This site asks a binder to handle opposite charges at close quarters: acidic side chains crowd a helix and the loop after it, with arginines among them and nonpolar patches on either side. The target is a Halobacterial output domain-containing protein from Natrialbaceae, possibly just one domain of it, and the binder is an antibody Fv.

Target sequence: MAHANELPLVIAERIAEREDLTSIDLHPPLYESIDTDALESLLESSDGAVSVSFTYQGYTVHVDGTGSVRLSDPPTGEPQTKAEA

Starting design: VH: DVQLQESGPSLVKPSQTLSLTCSVTGDSDDSPRRSWIRKFPGNRLEYMGYVSYKGNTIYNPSLKSRISITRDTSKNQYYLDLNSVTTEDTATYYCANTLDGYWGQGTLVTVSA VL: DIVLTQSPATLSVTPGNSVSLSCRASQSVNILLHWYQQKSHESPRLLIKFASSLQSGIPSRFSGSGSGTDFTLSINSVETEDFGMYFCQQSFGLLLTFGGGTKLEIK

Here is the predicted structure of the unmutated complex.
């Protein structure tokens, strides 16, 4: 459960958790894939009426009107975007 | 909606292994990191470690040689084993999803001869 | 390890007065600093995420501020149900750490 203005951090944390990374290790950062200010504004102004889905780091990111973030698993054969140490 | 519950013994003898189970129920993200945290007498919290979505682990270095955290996704459970316990391991043990702030009720484990 | 230092260790307050609790990190954690309350015989309760994001169901008398290394939890007009332990926690590193806690008690 996230406020719209914290949403990029919530998304990064959920993906980083699945990838065994810290959120600062995700590359490229979310703002290179989607206008995060626009996303926050859209959800804040919609009073629960809008859900958003987009692809980031090979996951489908689902954000519902309450700011809840959920990830769908990557498609079969999805490449990893972060090199292992 | 998400509930975590610890189960296991409340009394363990020195030099034995403390083994706890966390059962997770309710609607939740399928793959959050599964953490164990303990609270000592005197109210100090110690993050013990986690097992990740992929099954990888991170352990507090103070516990590294003694701790094992594992998961069974088919049962939606995860486990703590702490080897070679001493009276200094007496604490309330919590399982937690720290991403969303969900904690179990905690279980007091006393290590005593 | 990222060390979180909380001060004061104990804070005595008369209900109705306001207080501030400090958490200092040994290195920058950006805004990945979170606050918990723990009352006697209860599990920790998440109050604030990301330094300042008040969680659902938490009274508006709680607020958080700070970034980098210096963070503050504020409670305006403390109520009797607010007494207990308060912990900060960082999620900047893979190994999470907690502060040593501040005990809020009745004066």
């Amino acid at each position: 459960m996230a406020h719209a203005n914290e949403l990029p951090l919530v998304i990064a944390e959920r993906i980083a958790e699945r990838e065994d990374l810290t959120s600062i290790d995700l590359h490229p950062p979310l703002y290179e894939s989607i206008d995060t200010d626009a996303l926050e504004s859209l959800l804040e102004s919609s009073d629960g009426a809008v859900s958003v889905s987009f692809t980031y780091q090979g996951y489908t990111v689902h954000v519902d009107g309450t700011g809840s973030v959920r990830l769908s698993d990557p498609p079969t054969g999805e490449p990893q975007t972060k090199a292992e140490a | 909606d998400v509930q975590l519950q610890e189960s296991g013994p409340s009394l363990v003898k020195p030099s034995q292994t403390l083994s706890l189970t966390c059962s997770v129920t309710g609607d939740s993200d399928d793959s959050p990191r599964r953490s164990w945290i303990r609270k000592f007498p005197g109210n100090r919290l110690e993050y013990m470690g986690y097992v990740s979505y992929k099954g990888n682990t991170i352990y507090n270095p103070s516990l590294k040689s003694r701790i094992s955290i594992t998961r069974d996704t088919s049962k939606n459970q995860y486990y703590l084993d702490l080897n070679s316990v001493t009276t200094e391991d007496t604490a309330t043990y919590y399982c937690a999803n720290t991403l969303d702030g969900y904690w179990g009720q905690g279980t007091l484990v006393t290590v005593s001869a | 390890d990222i060390v979180l230092t909380q001060s004061p260790a104990t804070l005595s307050v008369t209900p109705g007065n306001s207080v501030s609790l400090s958490c200092r990190a040994s290195q920058s954690v950006n805004i990945l600093l979170h606050w918990y309350q723990q009352k006697s015989h209860e599990s920790p309760r998440l109050l604030i995420k990301f330094a300042s994001s008040l969680q659902s169901g938490i009274p508006s008398r709680f607020s958080g501020s700070g970034s980098g290394t210096d963070f503050t939890l504020s409670i305006n007009s403390v109520e009797t149900e607010d007494f207990g332990m308060y912990f900060c926690q960082q999620s900047f590193g893979l190994l999470l750490t907690f502060g040593g806690g501040t005990k809020l008690e009745i004066k």

Structures and outcomes here are all computational, so a prediction, rather than an assay, decides each verdict. Numbering runs sequentially along each chain and follows no antibody scheme.

The first candidate makes two replacements: P to V at heavy-chain position 32, where proline rests against target E17, and F to Y at light-chain position 92, where phenylalanine lies against target I24. The predicted outcome for engagement of the target is an improvement, and this becomes the running best.

The tyrosine keeps the I24 contact, while the valine only grazes target R14 and E17. Heavy-chain S31 and Y53 gain hydrogen bonds to target R18, and heavy-chain R33 gains a salt bridge to target E17, though light-chain L54 loses a backbone hydrogen bond to target H3. Removing proline may let the loop settle better, but neither replacement is tested alone.

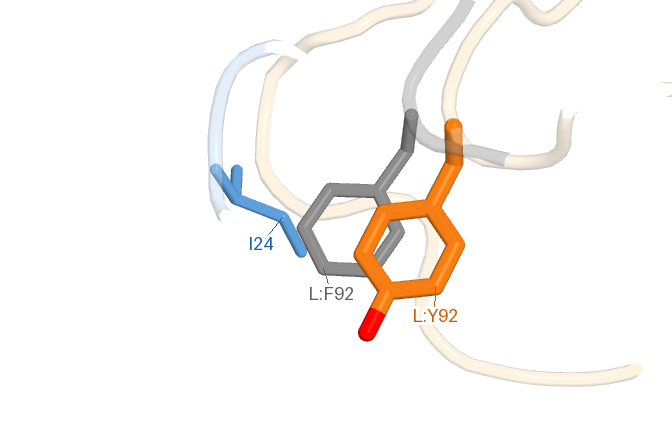
F to Y at light-chain position 92 beside target I24, with the old side chain gray, the new one orange and the target blue. Here and below, any dashes link polar atoms that lie close in one sampled model; the description keeps to bonds found in a majority of the models.

Next comes Y to V at light-chain position 92, removing the ring that meets target I24. The model says this leaves the interface about as strong, and the running best stays. Valine only brushes target T22 and I24, so close aromatic packing here seems dispensable.

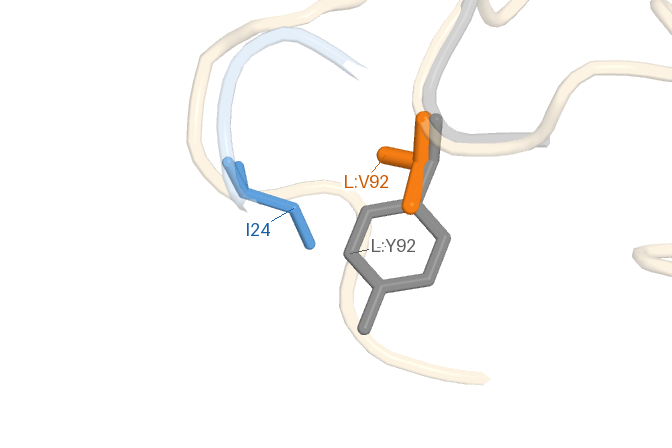
Y to V at light-chain position 92, with target I24.

Heavy-chain S52 hydrogen-bonds to target D20, and this candidate tries S to Q at position 52. The bottom line is much poorer predicted binding, and the serine stays. The variant cannot be placed reliably on the target, so its contacts are unknown. Glutamine may be too long for the space beside D20.

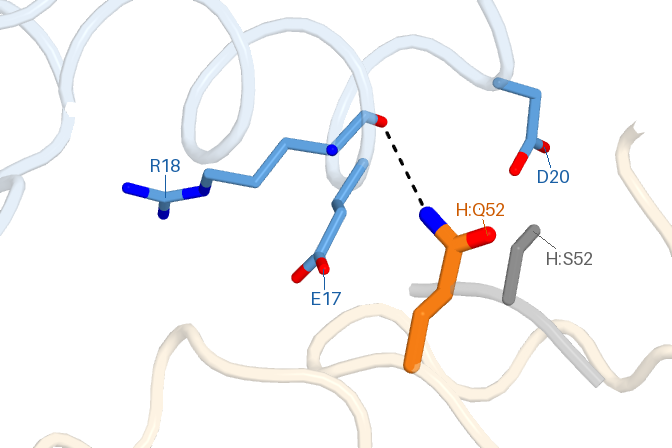
S to Q at heavy-chain position 52, with target E17, R18 and D20.

S to N at light-chain position 91 alters a residue that just reaches target E13. The variant is predicted to be about as good a binder as the running best, and is not adopted. Asparagine makes a hydrogen bond to E13, which may only repay the cost of taking both polar groups out of water.

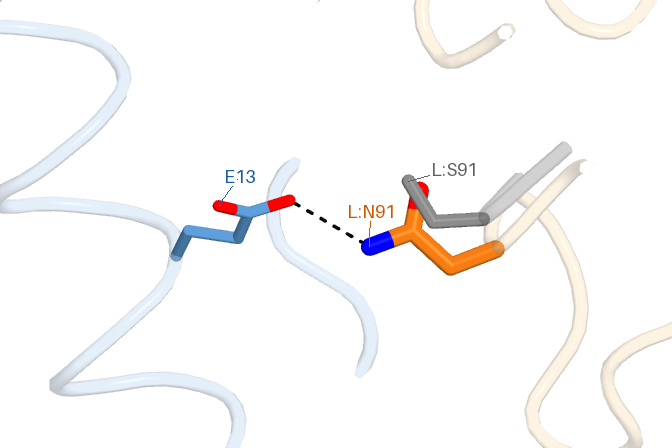
S to N at light-chain position 91, with target E13.

Another candidate pairs Y to K at heavy-chain position 50 with S to D at light-chain position 53. The tyrosine skims target D20, and the serine hydrogen-bonds to target E6. Modelled engagement fades sharply, and both replacements are dropped.

The lysine forms a salt bridge with target E17, but heavy-chain R33 loses hydrogen bonds involving target A16, E17 and L21. The aspartate sits against target E6 without the hydrogen bond. Repulsion between those acids, disturbance of R33 by the lysine, or both could be responsible.

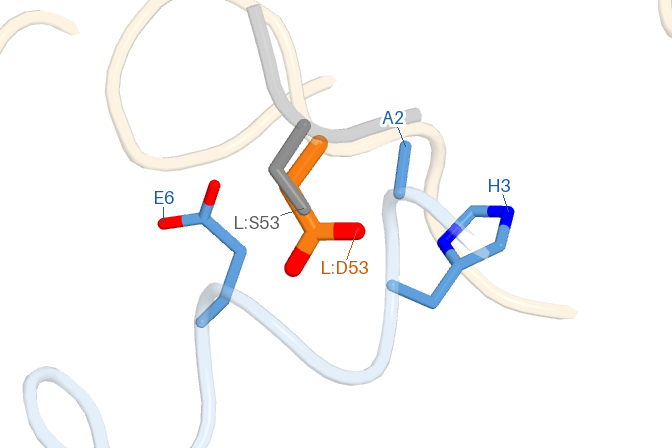
S to D at light-chain position 53, with target A2, H3 and E6.

S to G at heavy-chain position 31 removes a side chain that lies against target R18 and hydrogen-bonds to it. In predicted binding, this variant outperforms the running best and takes its place. Glycine has only faint contact with target E17 and R18, but heavy-chain D29 and D30 both gain salt bridges to R18. Its small size and backbone freedom probably let the neighboring acids reach the arginine.

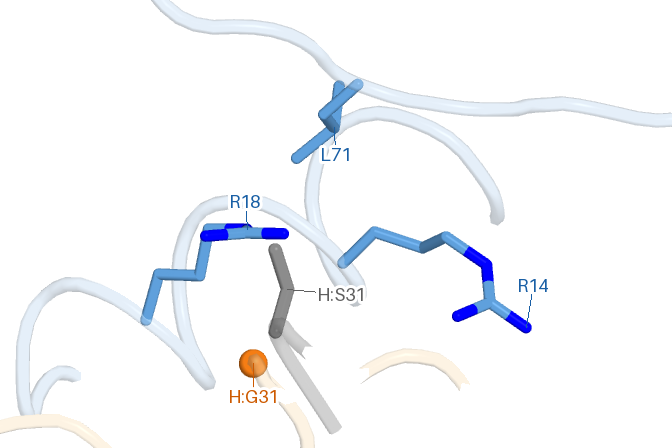
S to G at heavy-chain position 31, with target R14, R18 and L71.

Three replacements now arrive together: R to M at heavy-chain position 33, K to H at heavy-chain position 54, and F to N at light-chain position 50. The arginine makes hydrogen bonds with target A16, E17 and L21, the lysine pairs with target E19 and touches D20, and the phenylalanine covers target L9, V10 and E13.

The computed outcome for engagement is a large loss, and none is kept. No dependable bound arrangement emerges. Giving up two positive charges facing an acidic surface, along with a ring over a nonpolar patch, plausibly explains this, though the individual costs cannot be separated.

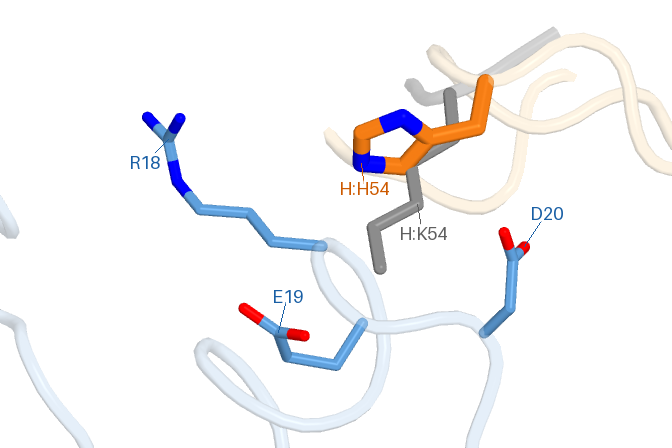
K to H at heavy-chain position 54, overlaid on the earlier design's pose, with target R18, E19 and D20.

The next candidate combines G to Y at heavy-chain position 31 with G to D at light-chain position 93. The former glycine grazes target E17 and R18, and the latter target T22. The model says the pair weakens the interface, so both glycines stay.

Tyrosine leans on target R18 and hydrogen-bonds to target D73, while aspartate hardly meets T22. Heavy-chain D30 loses its salt bridge to R18, and heavy-chain K54 its packing against target E19. Bulk at position 31 may displace more useful contacts, although the added acid could also contribute.

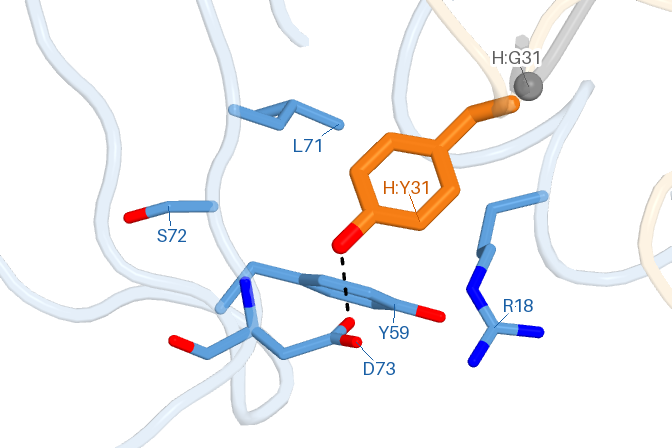
G to Y at heavy-chain position 31, with target R18, Y59, L71, S72 and D73.

I to L at heavy-chain position 58 comes with two light-chain replacements, I to V at position 31 and L to K at position 94. The heavy-chain isoleucine has no lasting target contact, the light-chain isoleucine meets target L9, and the leucine rests on target L21 and T22. The bottom line is improved predicted binding, and all three enter the running best.

The lysine still lies against target L21 and adds a hydrogen bond to the backbone of target D20. The valine eases off L9, and heavy-chain L58 stays out of steady contact. Elsewhere in the heavy chain, G31 gains a backbone-to-backbone hydrogen bond with target R18, while R33 gains a salt bridge and Y50 a hydrogen bond to target D20. Hydrogen bonds from heavy-chain R33 to target A16 and heavy-chain S52 to target D20 disappear. Lysine seems suited to this acidic loop, but the gain belongs to the set.

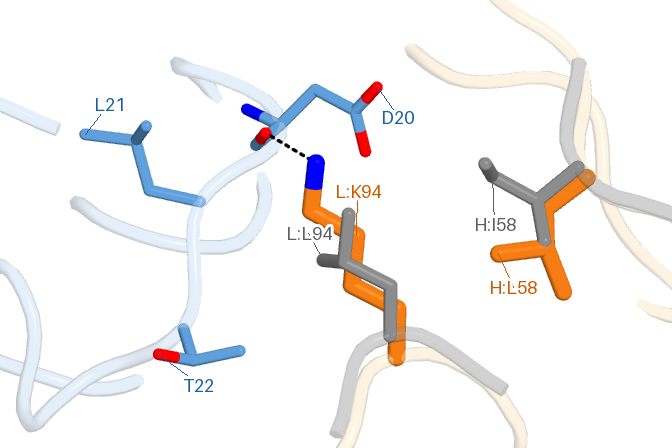
L to K at light-chain position 94 and I to L at heavy-chain position 58, with target D20, L21 and T22.

Two heavy-chain replacements follow: Y to D at position 50, where tyrosine touches and hydrogen-bonds to target D20, and D to K at position 100, where aspartate pairs with target R14. The variant is predicted to be a far worse binder than the running best, and is discarded. Its placement is too uncertain to read contacts from, but each replacement would bring like charges together, a likely source of the loss.

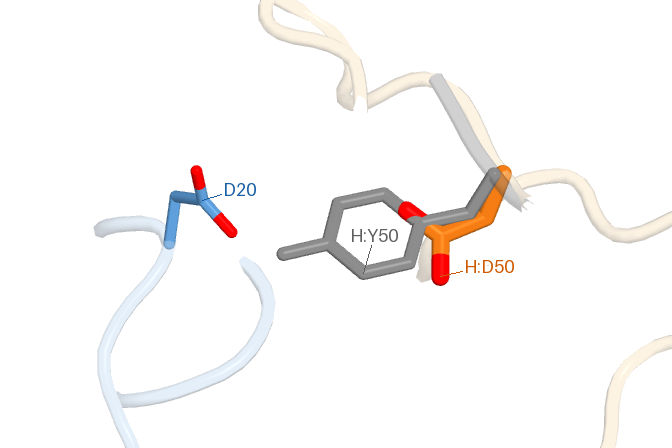
Y to D at heavy-chain position 50, overlaid on the earlier design's pose, with target D20.

L to A at heavy-chain position 99 is tried with L to Y at light-chain position 54 and S to L at light-chain position 91. Heavy-chain L99 lies across target E13, R14 and E17, while the light-chain residues just reach target A2 and E13, respectively. Predicted engagement falls steeply, and the running best stands.

Alanine still meets target E13 and E17 but no longer R14. The new tyrosine and leucine only brush target H3 and E13. Lost packing at position 99 is a reasonable suspect, though it is not isolated.

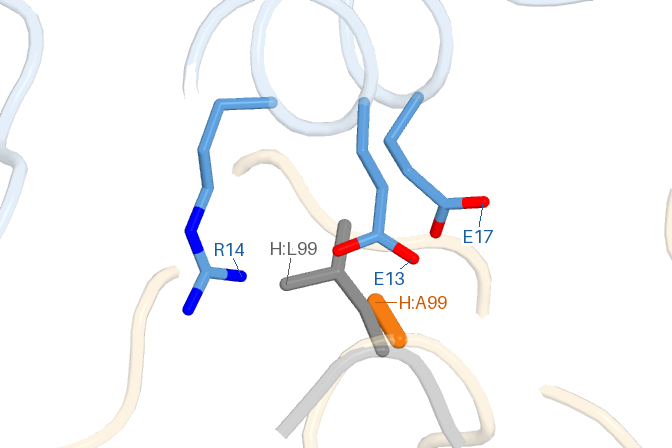
L to A at heavy-chain position 99, with target E13, R14 and E17.

A single replacement, L to Y at heavy-chain position 99, changes the same contact with target E13, R14 and E17. Its computed binding underperforms the running best by a wide margin, so leucine stays. Tyrosine touches all three residues, but heavy-chain D30 loses its salt bridge to target R18. The contacts hardly explain so large a drop; the bigger, rigid ring may fit the helix poorly.

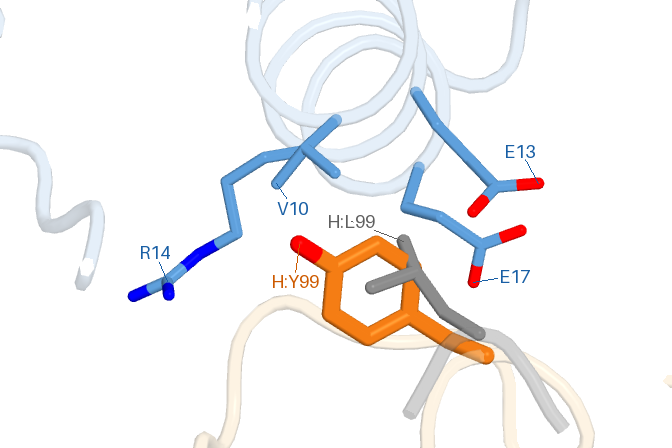
L to Y at heavy-chain position 99, with target V10, E13, R14 and E17.

The heavy chain next takes D to E at position 30 and G to P at position 31. Both old residues hold target R18, through a salt bridge and a backbone hydrogen bond respectively. The predicted outcome for engagement is a loss, and neither is carried forward.

Glutamate finds no stable contact, proline touches R18 without the hydrogen bond, and heavy-chain D29 also loses its bridge to R18. Keeping the charge is apparently insufficient when side-chain reach and backbone freedom change.

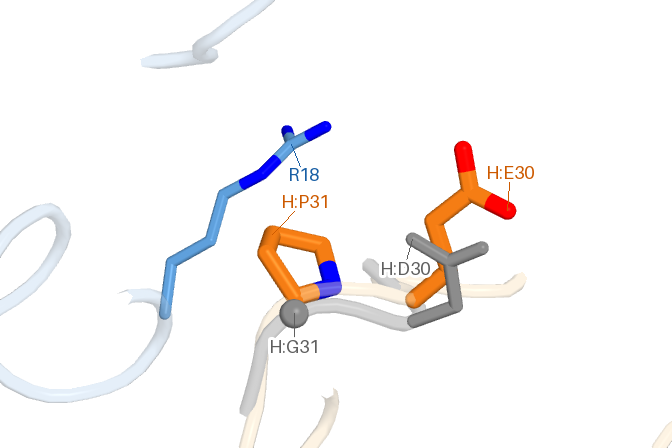
D to E at heavy-chain position 30 and G to P at position 31, with target R18.

G to S at heavy-chain position 31 is paired with Y to H at heavy-chain position 50. The glycine bonds to the backbone of target R18, and the tyrosine to target D20. The model says the interface weakens, and the running best is unchanged.

Serine rests against R18, which loses its bridges to heavy-chain D29 and D30, consistent with the earlier advantage of glycine. Histidine scarcely reaches D20, and light-chain K94 loses its packing on target L21, so either replacement may carry a cost.

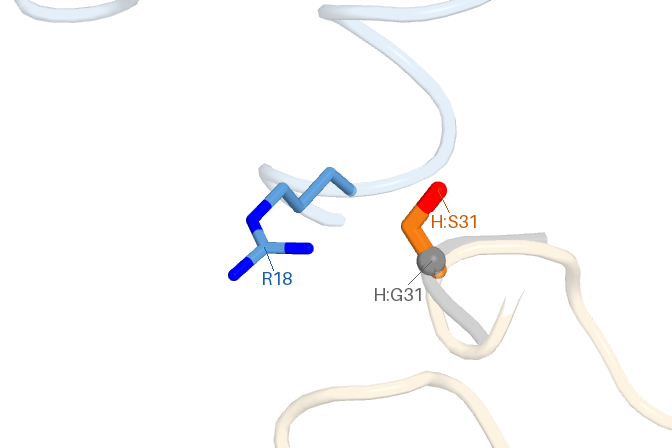
G to S at heavy-chain position 31, with target R18.

Another candidate makes S to G at heavy-chain position 52, where serine now sits against target D20, and L to I at light-chain position 54, where leucine grazes target A2. The bottom line is predicted binding essentially unaffected, and the pair is not adopted.

Neither new residue keeps a consistent target contact. Light-chain K94 gains packing on target D20 as heavy-chain Y50 loses it, and the heavy chain also gives up the G31 backbone bond to target R18 and the R33 bridge to target E17. The contacts do not explain why these losses are tolerated, but position 52 appears to accept shrinking more readily than growth.

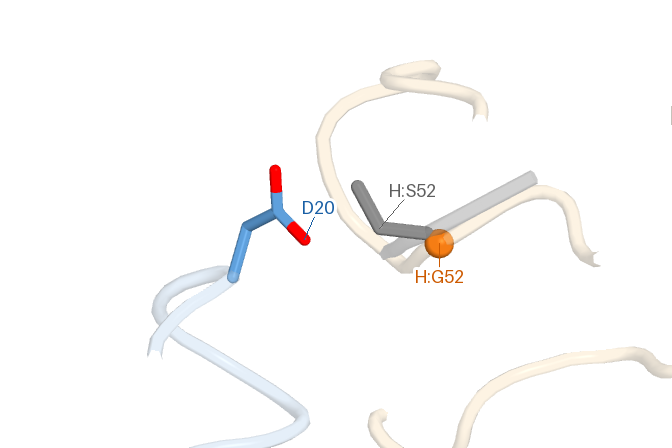
S to G at heavy-chain position 52, with target D20.

G to W at heavy-chain position 31 puts an indole on the residue whose backbone bonds to target R18. The variant is predicted to be a worse binder than the running best, and glycine stays. Tryptophan spreads over target R18, Y59, L71 and S72, and light-chain V31 gains packing on target L9. However, R18 loses the backbone bond and its bridges to heavy-chain D29 and D30, which suggests that these polar contacts outweigh the extra surface covered.

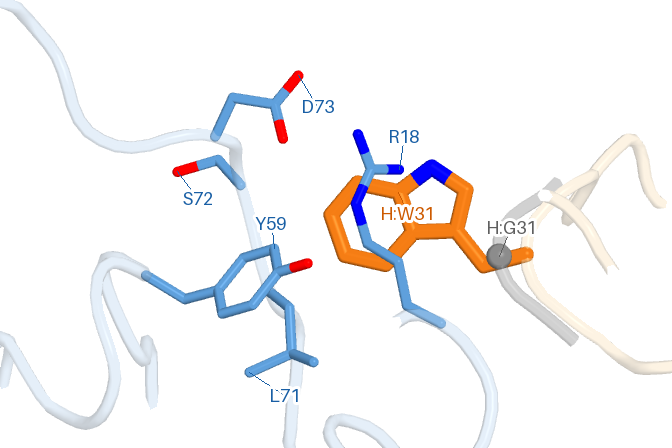
G to W at heavy-chain position 31, with target R18, Y59, L71, S72 and D73.

The overall best is the ninth candidate, predicted to bind far better than the start. Its new residues are heavy-chain G31, V32 and L58, and light-chain V31, Y92 and K94.

Final design: VH: DVQLQESGPSLVKPSQTLSLTCSVTGDSDDGVRRSWIRKFPGNRLEYMGYVSYKGNTLYNPSLKSRISITRDTSKNQYYLDLNSVTTEDTATYYCANTLDGYWGQGTLVTVSA VL: DIVLTQSPATLSVTPGNSVSLSCRASQSVNVLLHWYQQKSHESPRLLIKFASSLQSGIPSRFSGSGSGTDFTLSINSVETEDFGMYFCQQSYGKLLTFGGGTKLEIK

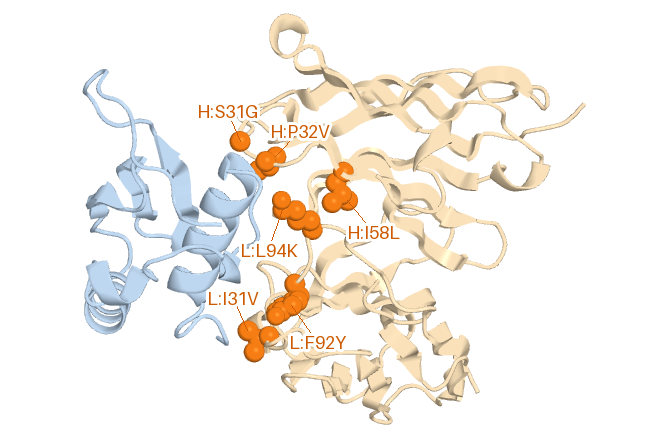
The whole final complex, with the target pale blue, the binder pale orange and side chains that differ from the start as orange spheres.

The predictions favor a binder that matches this target's charges locally. Acids at heavy-chain positions 29, 30 and 100 meet target R14 and R18, while heavy-chain R33 and K54 and light-chain K49 pair with the target's acids E13, E17, E19 and D20. Heavy-chain Y50 and N56 and light-chain K94 add hydrogen bonds around target D20. Light-chain F50 covers the nonpolar patch at target L9 and V10, and light-chain S53 bonds to target E6. These roles rest on modelled contacts and, for some, combined replacements.

The clearest preferences, backed by single replacements, are in the heavy chain: glycine at position 31, a small residue at 52 and leucine at 99. Light-chain position 92 is more forgiving. The predictions argue against placing acids opposite target E6 or D20, stripping positive charges from the acidic face, or adding bulk that gains contact at the expense of the salt bridges to target R18.